Minibinder variants against a Comamonas excinuclease ATPase subunit

A lysine on a β-strand, with a long hydrocarbon stem and a charged tip, was the most distinctive residue of this site on the excinuclease ATPase subunit from Comamonas. The site also took in a second strand, several loops and a largely hydrophobic helix. All structures and binding outcomes here were computed predictions, not measurements.

Target sequence: MNALKYACALLLVCGSLGAAHARDTQLLVPLDEVIQMGLADGKLDGSVTFHLSGAAAPAVKEALGDDVSNKKTNGVGKDDLTACRWAALSALIAFQASAKKRGADAVVDMHSVYKGNNVKDPVNFECHAGNIVVGVALKGSYAKTR

Starting binder, 88 residues: SEEARAMARFLSEAMDEFFKEFFEGDRDKFMAKYEDDEELQRLLREAEDGFDDELFYKTFKRYMLRRYGVKFPDSMTADQFYELVKLA

At the start, that lysine, target Lys72, lay against binder Phe19, Phe23 and Phe51.

1. Versus the running best, still the starting design, Pro73Phe with Phe81Arg was predicted to bind far worse. The binder's loop proline had rested against target Leu10, Leu11 and Cys14, whereas phenylalanine only grazed target Ser16. In binder helix 5, position 81 traded target Ile132 for Ser16, and the pose shifted. Lost hydrophobic packing was a likely cause, though neither edit was isolated.

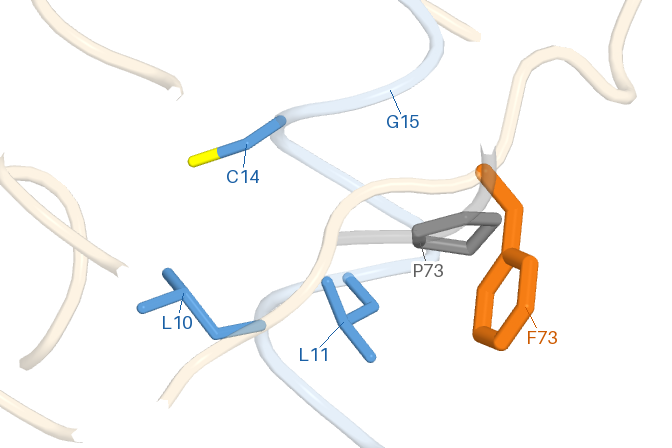
Pro73Phe near target Leu10, Leu11, Cys14 and Gly15, with the old side chain gray, the new one orange and target residues blue. Dashes in these pictures mark polar contacts in a single prediction; the text counts only contacts that most of the models share.

2. The Phe60Leu variant roughly matched the running best in predicted affinity. Neither side chain at this helix 4 position kept steady contact with the target, and binder Leu84 lost target Val13 at little apparent cost. The edit was not kept.

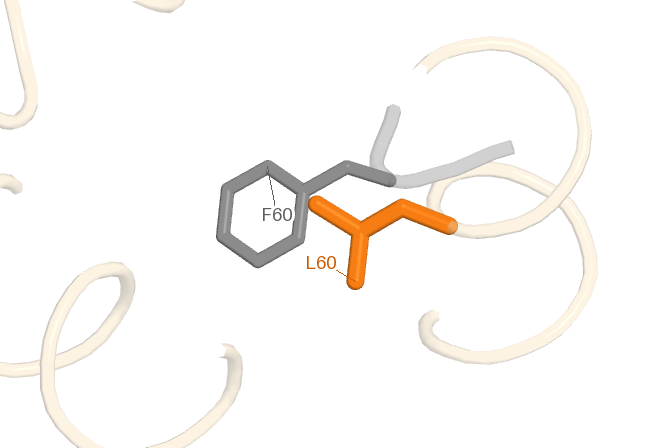
Phe60Leu, with no target residue close enough to be drawn.

3. Asp53Lys was a large predicted regression from the running best. The aspartate, in binder helix 4, had hydrogen-bonded to the backbone of target Asn131, Ile132 and Val133. The variant could not be placed reliably, probably because lysine cannot accept hydrogen bonds from backbone amides as a carboxylate does.

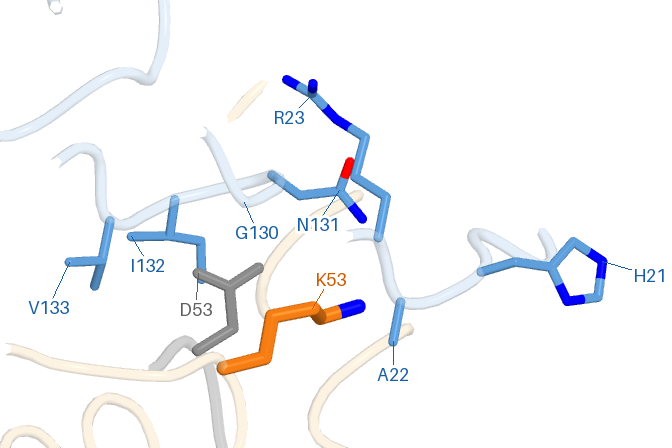
Asp53Lys laid onto the earlier pose, near target Gly130, Asn131, Ile132 and Val133.

4. Following Phe19Arg, the binder was predicted to bind much more weakly. The ring, in binder helix 1, had covered target Lys72, Thr73 and Asn74, and the variant had no convincing placement. Arginine presumably removed a flat packing surface while bringing positive charge close to the lysine.

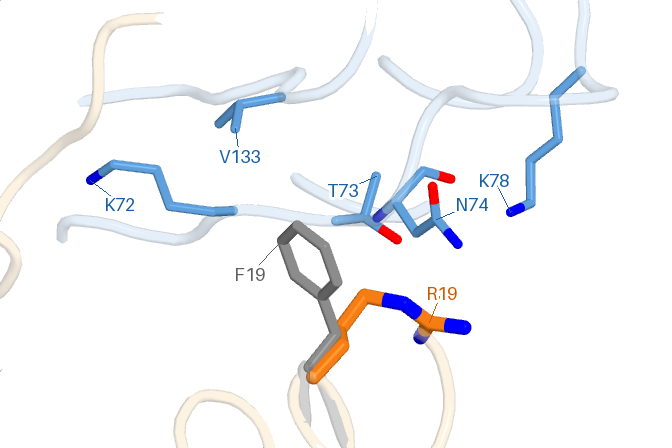
Phe19Arg laid onto the earlier pose, near target Lys72, Thr73 and Asn74.

5. With Phe81Ser, computed binding came out about equal to the running best, which stayed in place. Serine gave up the ring's contact with target Ile132, but binder Met15 and Phe19 now reached that residue, which may have compensated.

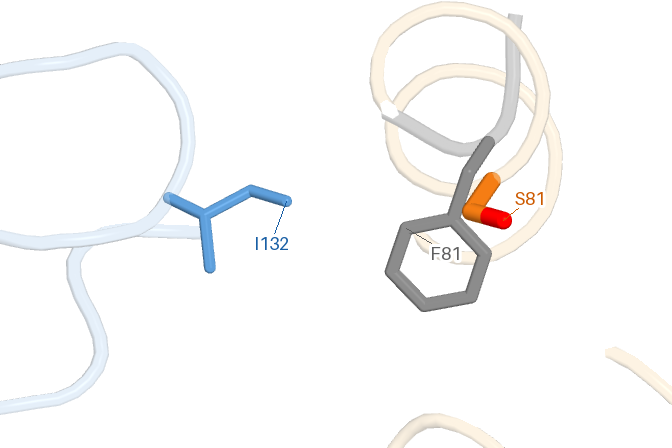
Phe81Ser beside target Ile132.

6. Versus the running best, Gln80Leu with Glu83Val was predicted to bind about equally well. In binder helix 5, position 80 let go of target Leu17, and position 83 kept only a faint touch on target Ala20. The pose moved, and binder Met7 left the target helix. The contacts did not explain why these losses cost so little, and neither edit was kept.

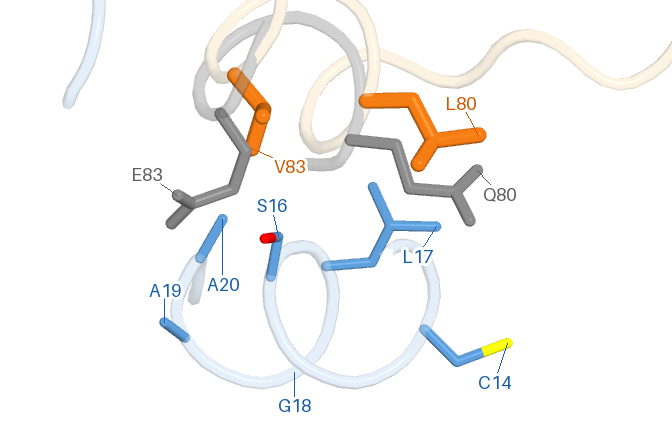
Gln80Leu and Glu83Val near target Leu17, Gly18, Ala19 and Ala20.

7. The Ser12Phe variant increased predicted affinity relative to the running best. The serine, in binder helix 1, had only brushed target Asn74, while the ring settled against target Val76. Binder Met15 also gained target Val76 and Ile132, and binder Phe19 gained Ile132, suggesting a more continuous hydrophobic patch. The edit was carried forward.

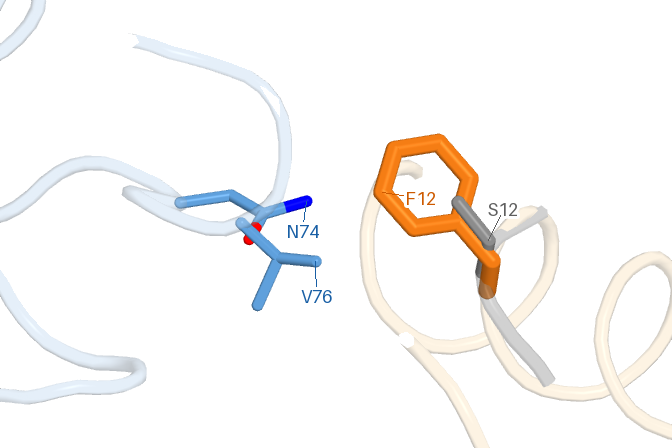
Ser12Phe beside target Asn74 and Val76.

8. Phe23Gly was a predicted improvement on the running best. Near the end of binder helix 1, the ring had leaned on target Lys72. Without it, binder Gly23 and Glu24 formed backbone-to-backbone hydrogen bonds with that lysine, and binder Glu24 and Gly25 made backbone hydrogen bonds to target Lys71. Glycine apparently let the main chain approach the strand, outweighing binder Phe51's loss of target Tyr114, Gly135 and Val136. The edit was carried forward.

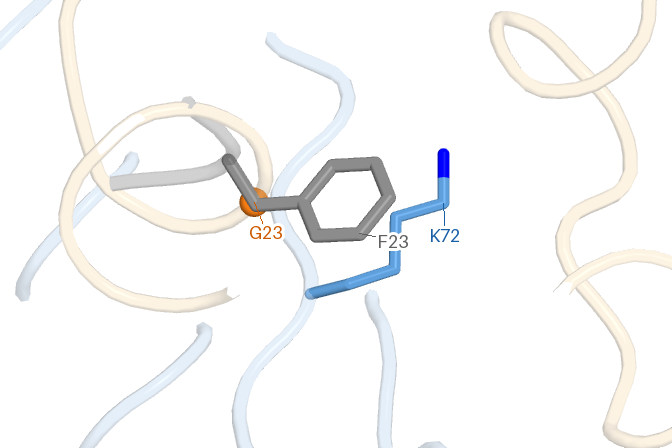
Phe23Gly beside target Lys72.

9. Following Arg27Pro and Phe60Leu, the binder was predicted to bind more strongly. Position 27, in binder helix 2, moved its light touch from target Asn70 to Lys71, and binder Leu60 just reached target Ile132. Binder Asp49 and Gly50 gained hydrogen bonds to target Asn70 and Lys72 respectively, while those from binder Glu24 to target Lys71 and binder Glu48 to target Asn70 disappeared. The neutral result for Phe60Leu in trial 2 hinted at a role for proline, perhaps in stiffening the backbone, but that trial used an earlier design. Both edits were carried forward.

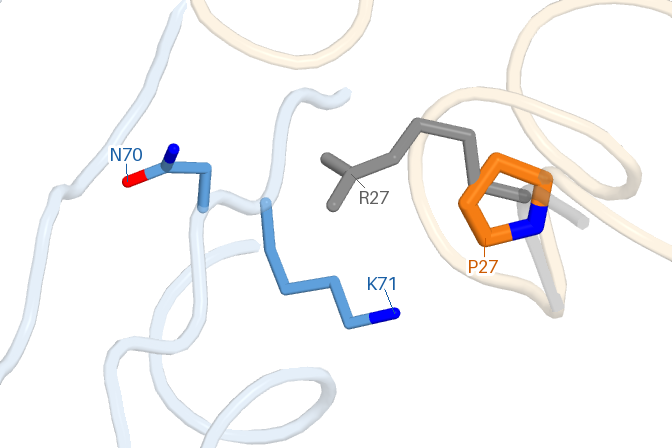
Arg27Pro beside target Asn70 and Lys71.

10. With Lys71Asp and Asp79Val, computed binding came out far weaker than for the running best. The binder's loop lysine had skimmed target Leu10, and its helix 5 aspartate had lain against target Ala20. No reliable complex emerged. These modest contacts did not explain so large a loss, and either edit could have been responsible.

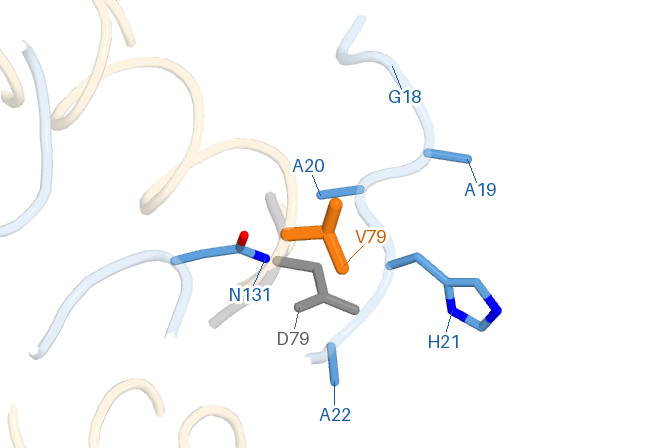
Asp79Val laid onto the earlier pose, near target Ala20, His21 and Asn131.

11. Versus the running best, Phe19Tyr was predicted to bind worse. Tyrosine retained target Lys72, Thr73, Asn74 and Val133, but replaced packing against target Ile132 with a hydrogen bond to its backbone. Binder Tyr82 also lost Ile132. The new bond seemingly did not repay the cost of burying a hydroxyl and disturbing the packing.

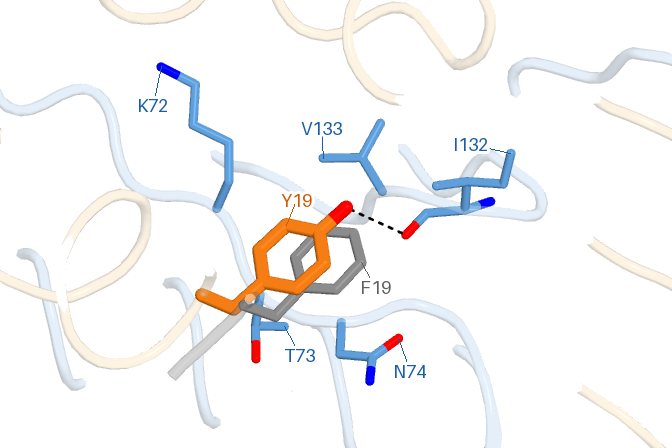
Phe19Tyr among target Lys72, Thr73, Asn74, Ile132 and Val133.

12. The Phe56Tyr variant about matched the running best in predicted affinity. Both rings, in binder helix 4, lay against target Lys72 and Val133. The hydroxyl appeared to be tolerated here, although binder Gly50 lost its bond to target Lys72 and binder Tyr82 lost target Ile132. Phenylalanine was retained.

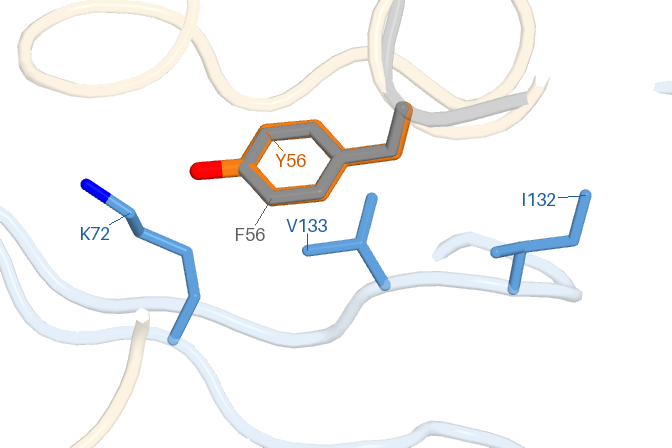
Phe56Tyr beside target Lys72, Ile132 and Val133.

13. Phe10Met with Phe12Met brought essentially no predicted change from the running best. In binder helix 1, Met10 met target Tyr6 more fully than the ring had, and Met12 preserved the contact with target Val76. Position 12 may therefore have needed only hydrophobic bulk, though the edits could have offset each other. Neither was kept.

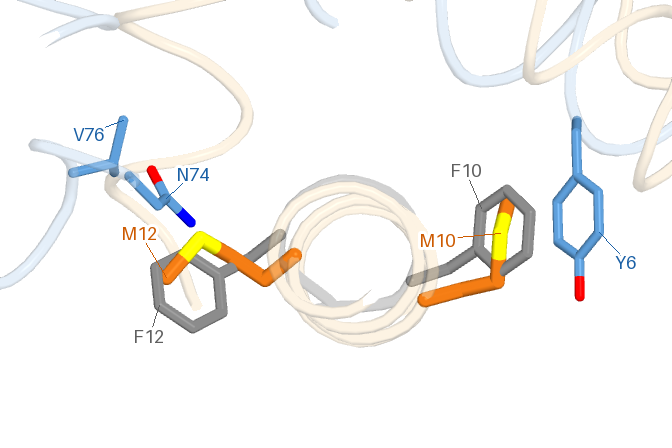
Phe10Met and Phe12Met near target Tyr6, Asn74 and Val76.

14. Following Leu11Glu, the binder was expected to bind far more weakly. This helix 1 leucine had made only glancing contact with target Leu10, yet the variant could not be positioned with confidence. A charge in hydrophobic surroundings may have disrupted the binder's own packing.

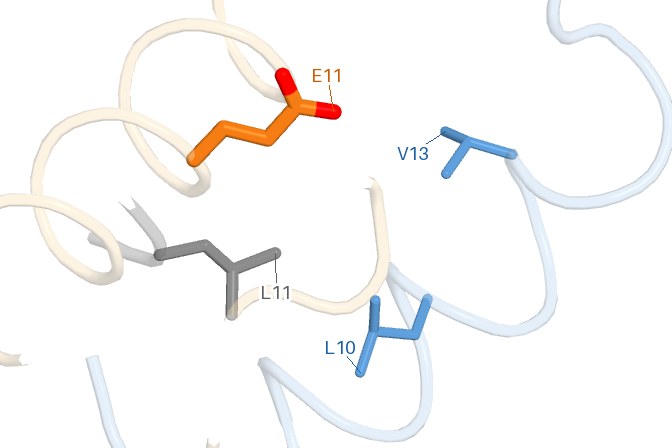
Leu11Glu laid onto the earlier pose, near target Leu10 and Val13.

15. With Ser75Asn, modelled binding came out about level with the running best. The binder's loop serine had no lasting target contact, and asparagine only brushed target Cys14, consistent with a peripheral position. Serine stayed.

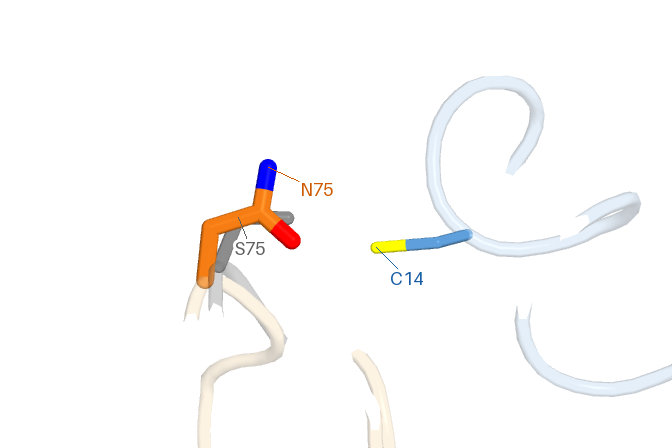
Ser75Asn beside target Cys14.

16. Versus the running best, Asp53Pro was predicted to bind far worse. Proline removed the carboxylate that had held the target backbone from Asn131 to Val133, and no dependable placement remained. It may also have distorted binder helix 4, but the similar result with lysine pointed to the missing hydrogen bonds.

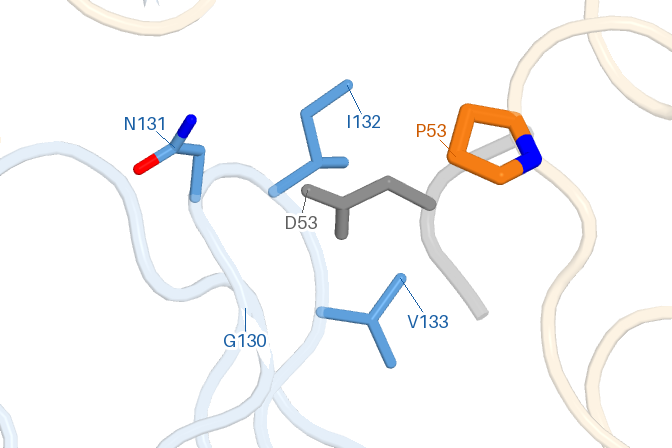
Asp53Pro laid onto the earlier pose, near target Gly130, Asn131, Ile132 and Val133.

17. The Gln80Met variant decreased predicted affinity relative to the running best. This helix 5 side chain switched from target Leu17 to Cys14. Elsewhere, binder Asp49 and Gly50 lost their bonds to target Asn70 and Lys72, and binder Phe56 exchanged target Lys72 for Ile132. The cost may have come from this looser hold on the strand.

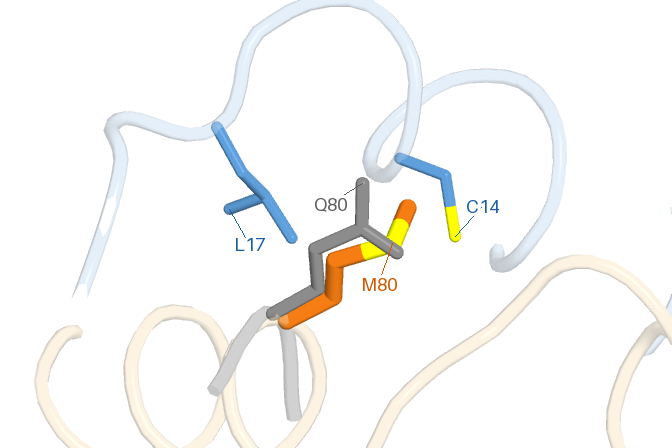
Gln80Met beside target Cys14 and Leu17.

18. Gly23Lys was a large predicted regression from the running best. The new side chain lay against target Lys72, but the backbone pairing through binder positions 23 and 24 was gone, and binder Phe19 lost target Ile132 and Val133. Like the original phenylalanine, lysine probably held the main chain away, with charge repulsion a possible added penalty.

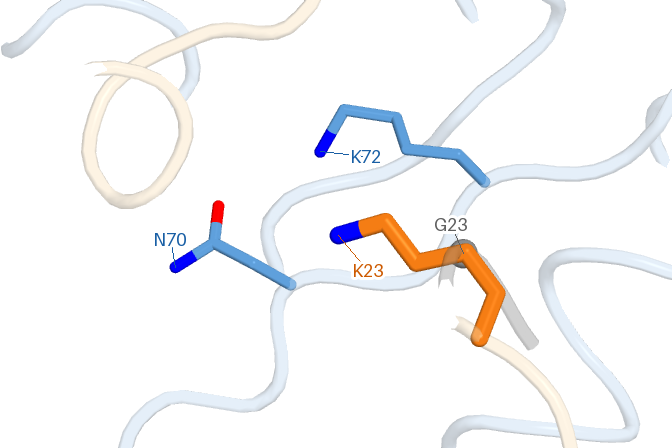
Gly23Lys beside target Asn70 and Lys72.

The best design overall came from trial 9. It carried Ser12Phe, Phe23Gly, Arg27Pro and Phe60Leu, had a confidently modelled interface, and was predicted to bind far better than the start.

Final binder: SEEARAMARFLFEAMDEFFKEFGEGDPDKFMAKYEDDEELQRLLREAEDGFDDELFYKTLKRYMLRRYGVKFPDSMTADQFYELVKLA

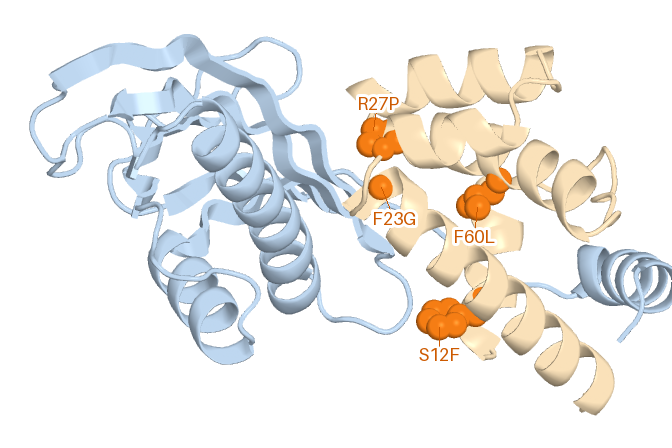
The final complex, with the target pale blue, the binder pale orange and side chains that differ from the start as orange spheres.

The predictions favored a binder that engaged this target's backbone: aspartate at binder position 53 for target Asn131 to Val133, and glycine at 23 for main-chain pairing with target Lys72. They favored phenylalanine at binder position 19, spanning both stretches, and a large hydrophobic side chain at 12 against target Val76. Binder Pro27 and Leu60 were favored together, and glutamine was preferred to methionine at 80. In the best model, binder Met7, Phe72, Pro73, Met76 and Leu84 covered the target's hydrophobic helix.

On the binder, the predictions argued against replacing Asp53, adding bulk at 23, placing a positive charge or hydroxyl at 19, or putting an acid at 11. They also disfavored Pro73Phe with Phe81Arg, and Lys71Asp with Asp79Val, each judged only as a pair.